# Mutating an antibody Fv against a Vibrio YiiD C-terminal domain-containing protein

The target was a YiiD C-terminal domain-containing protein from Vibrio: MNTEMHDHFPATKLLGFSCLKKNNSIYIDIPIEKNCNHNGSLFGGSSSMASITSGWIALNEVLKTHFKDTDYNIVIQKNEVIYTKPIYSDCQSITAINARSEIDKLVKSLHRFKKARITASSDIKENGITKCKSLSTYVVLLK

The starting Fv, numbered sequentially along each chain: VH: EVKLLESGGGLVKPGGSLKLSCTASGIKISKHIMSWVRQIPEKRLEWVASILVNGRTYYPDSVAGRFTISRDNVRNILYLQMSSLRSEDTALYYCARGHGFDYWGQGTLVTVSS VL: DIVMTQAAFSNPVTLGTSASISCRSTKSVGPNDYDNDIYWYLQKPGQSPQLLIYQNYYLFSGVPNRFSSSGSGTDFTLRISRVEAEDVGVYYCAQYYGNKWTFGGGTKLEIK

Folding the sequences together gives this model.
């Protein structure tokens, strides 16, 4: 999973991101020392990158099982981020895999129209406390 | 387990210099904001220096230009270089971890007296 | 310059009752402020300070939920429900703003 993330998104290696799947969610660990701003808190751009990347991975894990021999492309259309409190230490971007009903709708739209749109919700937590929330909307295109 | 141990305190004449050390274990100090906070005996707490994760440093006006916080990330040691010491610098000096000072050492006493 | 004001003593409290410790700052904290926050510490006799509450309202790990914080603007309160003997000590508020920290003068909690 880490190798695939870094191969698709080389910047994630430079920023020291690591990812894993647990509890039906994608976690991206963000090391503060590589992602801080001039005040020593988490850089807002790193929050956005982590949330977009975790959402992409979550979606790709679903699409791998439904479209094994079909080429597809996942592109970001929109990312909205709300920063509620500064983060001063290592943190995690957490994206739950979308509900089965949303996945079924996505898959039906892809079979019928060769494109579909889906939104993932991500939390960025420091010590179990959410300090940043994001919504990322992707467009999936079958080739 | 996090452990912070301060050392280097002692008796110094006004105008003198002293360097404090804080040896950390159980954490990497490079991953945390690290600070020095002093306490005048039986009185107020006063923040005196912070070093951020990116290496930037901040000081209150009371010590700016006289105190320098630094760190050795390889040896995991935090430092406070104090110069031009005054009697009002007499205090117990704590090493503290994190933005909110979530772990504290036991302190090292600095006495500035003629 | 920020000044944080605390009374030097609380009224002595009976074990098992509630206590409140007040803190006032010359720098207002807005409800949606970023990098402008209040912190609370306890220093028990003969010990180093320990963090109780960070970033206005969050309990630090291991702190009992009988501790809580409230307030906004310039006035802040630490509340201790069901005071225990181990709660004796000096309580400090602190404000982080502009990359600097300011501590209050401390309030001593005494048991009747």
């Amino acid at each position: 999973m880490n190798t695939e993330m870094h191969d698709h998104f080389p910047a994630t290696k430079l920023l020291g991101f690591s990812c894993l799947k647990k509890n039906n969610s994608i976690y991206i660990d963000i090391p503060i020392e590589k992602n801080c701003n001039h005040n020593g808190s988490l850089f807002g751009g790193s929050s956005s990158m982590a949330s977009i990347t975790s959402g992409w991975i979550a979606l790709n894990e679903v699409l791998k099982t439904h479209f094994k021999d079909t080429d597809y492309n996942i592109v970001i259309q929109k990312n909205e981020v709300i920063y509620t409190k500064p983060i001063y230490s290592d943190c995690q971007s957490i994206t739950a895999i979308n509900a089965r009903s949303e996945i079924d709708k996505l898959v039906k739209s892809l079979h019928r129209f060769k494109k579909a749109r889906i939104t993932a919700s991500s939390d960025i937590k420091e010590n179990g406390i959410t300090k940043c929330k994001s919504l990322s909307t992707y467009v999936v295109l079958l080739k | 387990e996090v452990k912070l141990l301060e050392s280097g305190g002692g008796l110094v004449k006004p105008g003198g210099s002293l360097k404090l050390s804080c040896t950390a274990s159980g954490i990497k100090i490079s991953k945390h904001i690290m600070s020095w906070v002093r306490q005048i005996p039986e009185k107020r707490l006063e923040w005196v220096a912070s070093i951020l994760v990116n290496g930037r440093t901040y000081y209150p006006d009371s010590v700016a230009g006289r105190f320098t916080i630094s760190r050795d990330n390889v040896r995991n040691i935090l430092y406070l270089q104090m110069s031009s010491l005054r009697s009002e610098d007499t205090a117990l000096y704590y090493c503290a971890r994190g933005h909110g000072f979530d772990y504290w050492g036991q302190g090292t006493l600095v006495t500035v007296s003629s | 310059d920020i000044v944080m004001t605390q009374a030097a003593f609380s009224n002595p409290v009976t074990l098992g009752t509630s206590a409140s410790i007040s803190c006032r700052s010359t720098k207002s904290v807005g409800p949606n402020d970023y990098d402008n926050d209040i912190y609370w510490y306890l220093q028990k006799p003969g010990q180093s300070p320990q963090l109780l509450i960070y970033q206005n309202y969050y309990l630090f790990s291991g702190v009992p939920n009988r501790f809580s914080s409230s307030g906004s603007g310039t006035d802040f309160t630490l509340r201790i429900s069901r005071v225990e003997a181990e709660d004796v000590g000096v309580y400090y508020c602190a404000q982080y703003y502009g990359n600097k920290w300011t501590f209050g003068g401390g309030t001593k909690l005494e048991i009747k």

All structures and effects described here were predicted computationally and assessed at the interface, not measured.

## Step 1: heavy-chain Y58V + light-chain Y54H

Heavy-chain Y58 grazed target H38 and N39, while light-chain Y54 packed against target I129. Replacing both was predicted to be advantageous, and this design became the template. V58 made no lasting contact, and H54 only brushed target I129 and K131. Heavy-chain R56 gained a hydrogen bond to target N39, so the benefit may have been indirect.

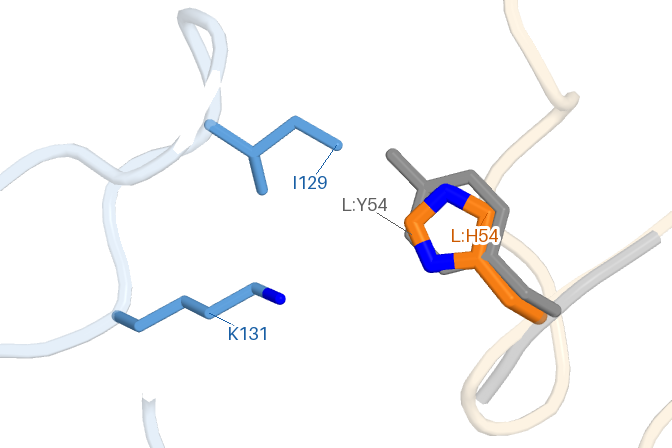
Light-chain Y54H near target I129 and K131, with the old side chain gray, the new one orange and target residues blue. Only one of the repeated predictions is pictured each time, with dashes for its possible hydrogen bonds; the text follows the consensus of the predictions, so the two can differ.

## Step 2: heavy-chain V58W + light-chain Y57E

Neither heavy-chain V58 nor light-chain Y57 touched the target consistently. The pair was predicted to be tolerated, without improvement, so the template stayed. W58 just reached target H38, and E57 just reached target K85. New light-chain contacts with K85 perhaps offset heavy-chain losses at target E33, N39 and G40.

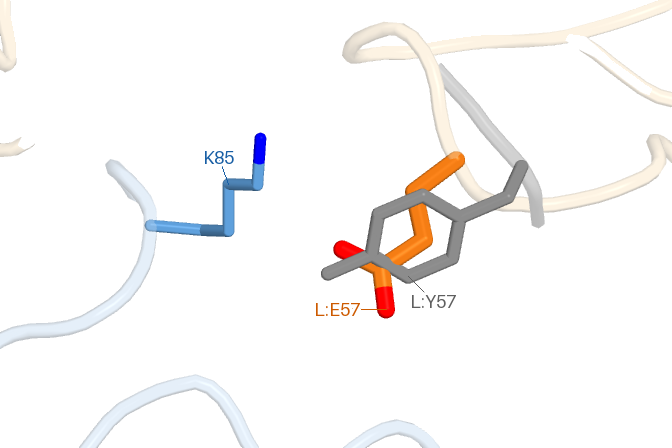
Light-chain Y57E beside target K85.

## Step 3: heavy-chain V58W + light-chain N99T

Heavy-chain V58 had no stable contact, whereas light-chain N99 hydrogen-bonded to target N39. This combination was predicted to be damaging and was dropped. W58 found no partner, and T99 scarcely reached N39. Heavy-chain N54 and R56 also lost hydrogen bonds to target H38 and N39, respectively, suggesting a looser hold on that loop.

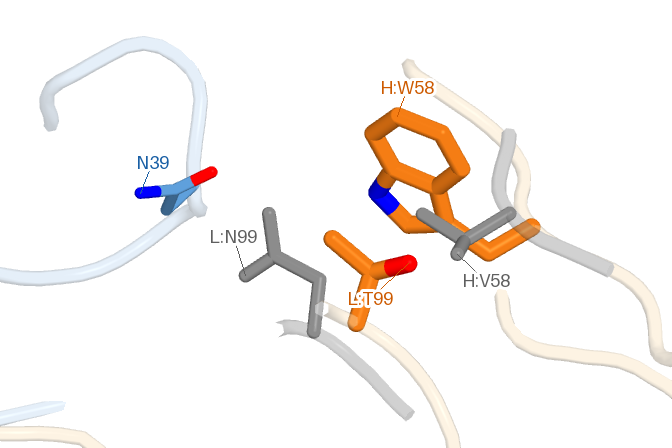
Light-chain N99T and heavy-chain V58W, with target N39.

## Step 4: heavy-chain R56Q + light-chain D37W

Heavy-chain R56 packed against target H38 and hydrogen-bonded to H38 and N39. Light-chain D37 formed a salt bridge with target K85. The mutations were predicted to be severely damaging and were discarded. No reliable binding arrangement emerged. Glutamine lacks arginine's reach and tryptophan cannot supply aspartate's charge, so either could have been responsible.

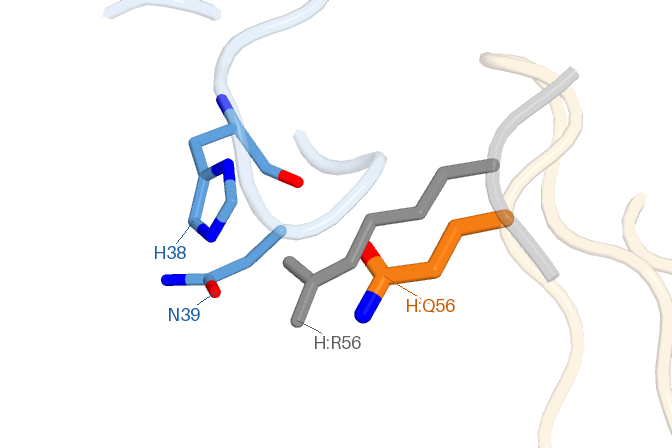
Heavy-chain R56Q with target H38 and N39.

## Step 5: heavy-chain N54T + light-chain Y58G

The template's heavy-chain N54 hydrogen-bonded to the backbone of target N37 and H38, and its light-chain Y58 lay against target I129. A strongly damaging effect was predicted, leaving the template unchanged. T54 packed on H38 without those bonds, and G58 lost touch with the target. Losing both an amide suited to exposed backbone and a ring covering a hydrophobic residue probably explained the result.

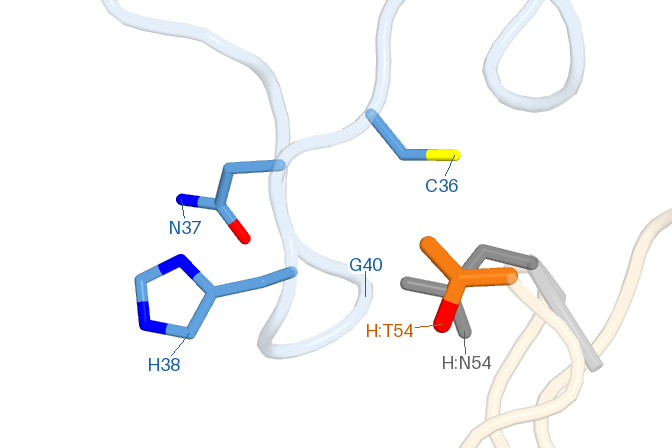
Heavy-chain N54T among target C36, N37, H38 and G40.

## Step 6: heavy-chain K28T + V58W + light-chain D33Q

Heavy-chain K28 and V58 lacked steady contacts, and light-chain D33 skimmed target T84 and K85. Together, the mutations were predicted to be damaging and were not kept. None of the new residues engaged the target. Heavy-chain K31 lost its salt bridges to target E33 and D90, and heavy-chain L52 left target G40, but the contacts did not reveal which mutation caused this.

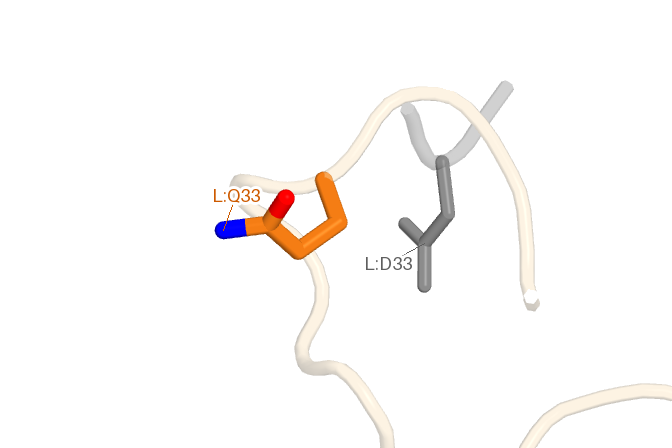
Light-chain D33Q, with no target residue near enough to draw.

## Step 7: heavy-chain K31S + light-chain N99Q

Heavy-chain K31 formed salt bridges with target E33 and D90, while light-chain N99 hydrogen-bonded to target N39. The prediction for this pair was damaging, and the template stood. Q99 preserved the bond to N39, but neutral S31 offered only a hydrogen bond to E33. Lost charge pairing may have mattered, though the longer glutamine could also have fitted less well.

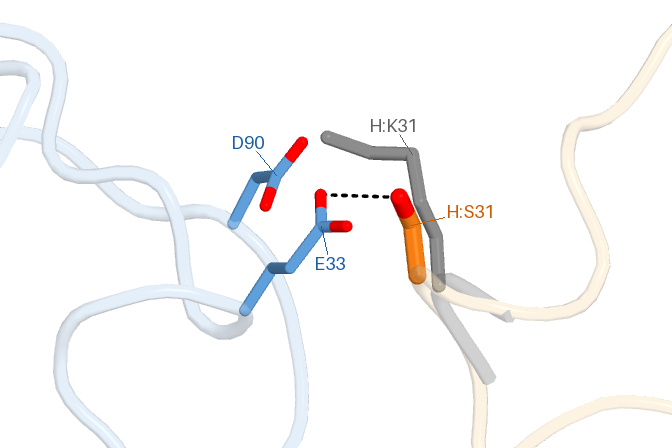
Heavy-chain K31S facing target E33 and D90.

## Step 8: heavy-chain L52S + H99I

Heavy-chain L52 rested on target N39 and G40, and heavy-chain H99 on target Y88. Changing both was predicted to be highly damaging, and neither change was retained. The Fv could not be placed with confidence. A small serine and a nonaromatic isoleucine may have removed support from two target loops at once.

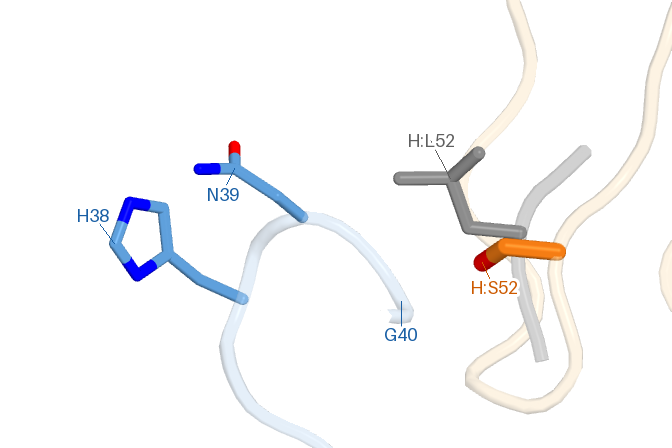
Heavy-chain L52S with target H38, N39 and G40.

## Step 9: light-chain Y34W + D37G

Light-chain Y34 lay along target Y83, T84, K85 and P86, while light-chain D37 paired with K85. These mutations were predicted to be very damaging and were set aside. W34 kept most of the packing but missed T84, and G37 touched nothing consistently. Light-chain D35 and Q55 also lost contacts with P86. Removing the acid and enlarging the ring plausibly unsettled the whole patch.

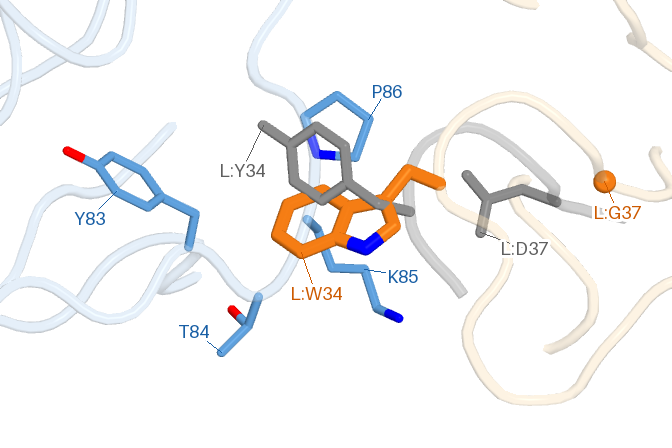
Light-chain Y34W + D37G alongside target Y83, T84, K85 and P86.

## Step 10: heavy-chain N54I + light-chain N56G

Heavy-chain N54 bonded to the backbone of target N37 and H38, and light-chain N56 had marginal contact with target K85. The template was retained because the pair was predicted to be damaging. I54 packed against target C36 and H38, and heavy-chain V53 also reached C36, while G56 lost contact. As with threonine, packing apparently did not replace asparagine's hydrogen bonds, although neither mutation was tested alone.

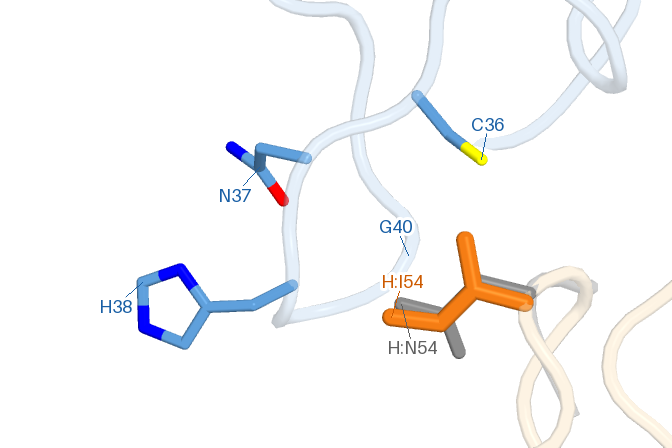
Heavy-chain N54I near target C36, N37, H38 and G40.

## Step 11: heavy-chain K31R + light-chain N99F

The starting contacts were again heavy-chain K31's salt bridges to target E33 and D90 and light-chain N99's hydrogen bond to target N39. This pairing was predicted to be damaging and went no further. R31 kept both bridges and added packing on E33, while F99 packed against N39. A large nonpolar ring may have suited that polar residue poorly; retaining the positive charge was evidently not enough.

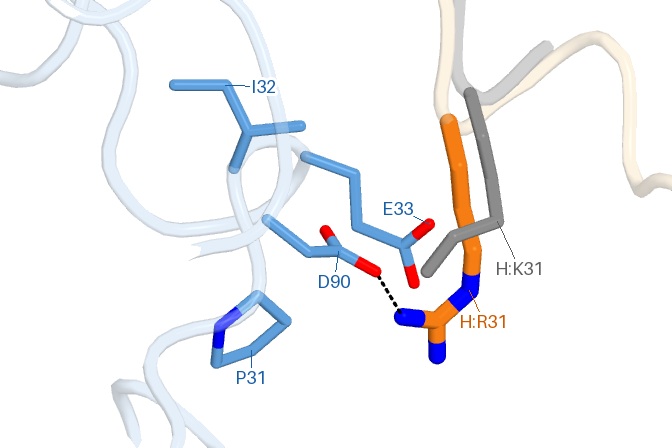
Heavy-chain K31R beside target P31, I32, E33 and D90.

## Step 12: heavy-chain I33T + light-chain D33Q + N99T

Heavy-chain I33 packed on target Y88, light-chain D33 brushed target T84 and K85, and light-chain N99 bonded to target N39. The three mutations were predicted to be advantageous and entered the template. T33 and Q33 made no persistent contacts, and T99 only grazed N39. However, light-chain Q55 and Y58 now packed against K85, and Y58 also against target K131. The light chain may have settled more favorably, though similar K85 packing had not rescued step 3.

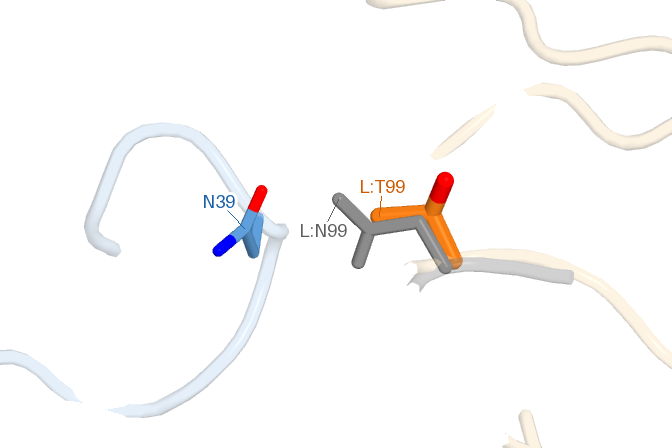
Light-chain N99T next to target N39.

## Step 13: heavy-chain V58W + light-chain Y57E

The pair from step 2 was applied to the new template, where heavy-chain V58 and light-chain Y57 still lacked steady contacts. Here it was predicted to be advantageous and was carried forward.

The Fv shifted on the target. W58 packed against target H38 and hydrogen-bonded to its backbone, a dual role suited to an indole, while E57 formed a salt bridge with target K85. Light-chain D37, Q55 and Y96 gained hydrogen bonds to target Y88, K85 and N39, respectively. Heavy-chain K31 gave up its salt bridges. The step 12 mutations had presumably made this arrangement accessible.

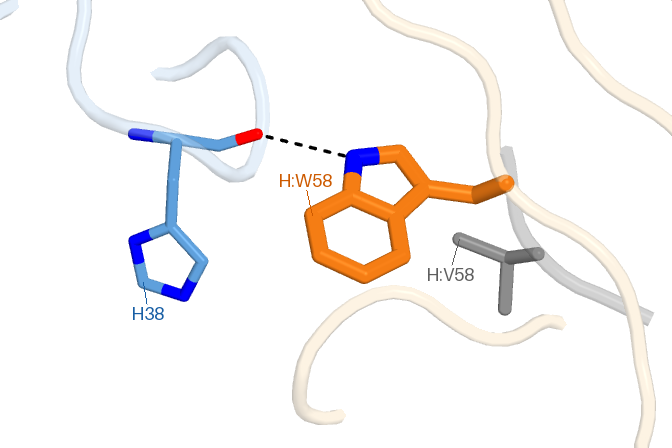
Heavy-chain V58W with target H38.

## Step 14: heavy-chain L52Q + light-chain Y96G

Heavy-chain L52 now only skimmed target H38, N39 and G40. Light-chain Y96 packed against target N39 and Y88 and bonded to the N39 backbone. Their replacement was predicted to be severely damaging and was rejected. Q52 packed on N39 and G40 and bonded to the N39 backbone, and heavy-chain K31 regained its salt bridges. But G96 contacted nothing steadily, and heavy-chain W58 and light-chain D37 lost their hydrogen bonds. The tyrosine had probably helped hold the two target loops against the Fv.

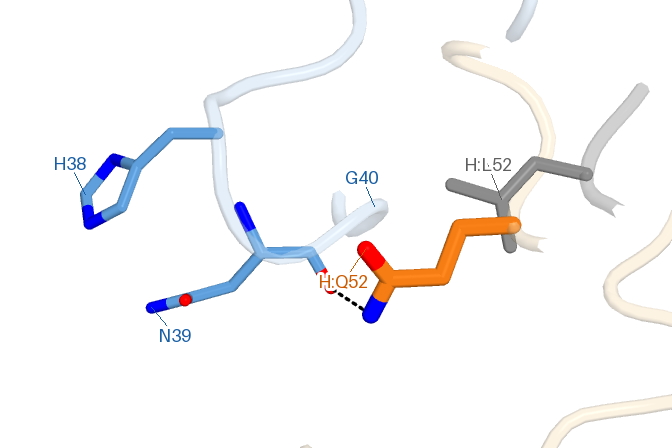
Heavy-chain L52Q near target H38, N39 and G40.

## Step 15: heavy-chain V53H + light-chain E57W

Heavy-chain V53 packed against helical target residues I32 and E33, while light-chain E57 paired with target K85. A strongly damaging outcome was predicted, so the template stayed. H53 extended its packing to target C36 and G40 and bonded to the G40 backbone, but W57 hardly reached K85. Light-chain D37 took over the salt bridge and lost its bond to target Y88. Heavy-chain W58 and light-chain Q55 each lost a hydrogen bond too. Added bulk and lost charge may together have disturbed the fit.

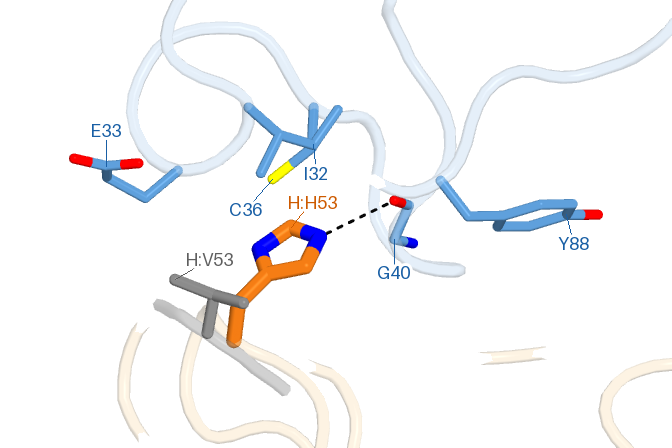
Heavy-chain V53H among target I32, E33, C36, G40 and Y88.

## The resulting design

The step 13 template was best overall and was predicted to be far better than the start, with moderate confidence in its interface. It carried heavy-chain I33T + Y58W and light-chain D33Q + Y54H + Y57E + N99T.

Its sequence was: VH: EVKLLESGGGLVKPGGSLKLSCTASGIKISKHTMSWVRQIPEKRLEWVASILVNGRTWYPDSVAGRFTISRDNVRNILYLQMSSLRSEDTALYYCARGHGFDYWGQGTLVTVSS VL: DIVMTQAAFSNPVTLGTSASISCRSTKSVGPNQYDNDIYWYLQKPGQSPQLLIHQNEYLFSGVPNRFSSSGSGTDFTLRISRVEAEDVGVYYCAQYYGTKWTFGGGTKLEIK

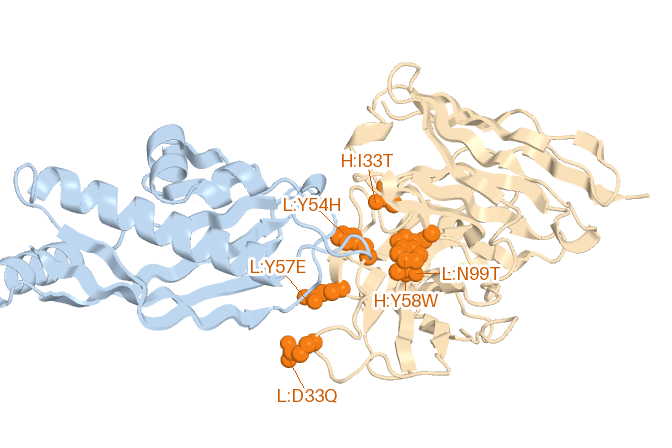
The whole final complex, with the target pale blue, the binder pale orange and side chains differing from the start as orange spheres.

## What the predictions favored against this target

The predictions favored a hold on two target loops. At target K85, P86 and Y88, the light chain supplied an acid at 57, hydrogen-bonding side chains at D37 and Q55, and aromatic packing from Y34 and Y58. Light-chain Q55 and Y58 also reached target K131 and I129, respectively, while heavy-chain H99 packed on Y88.

At target H38 and N39, they favored rings that both packed and hydrogen-bonded to backbone: heavy-chain W58 and light-chain Y96, with a small light-chain T99 nearby. Compact heavy-chain V53 and N54 covered target I32, E33 and C36, whereas the heavy-chain K31 salt bridges were dispensable in the final arrangement.

The predictions argued against replacing contacting tyrosines with glycine, removing the acids near target K85, or substituting heavy-chain N54 with a branched residue. Because mutations always came in groups, these preferences remained inferences, and the same pair could be tolerated in one template yet advantageous in another.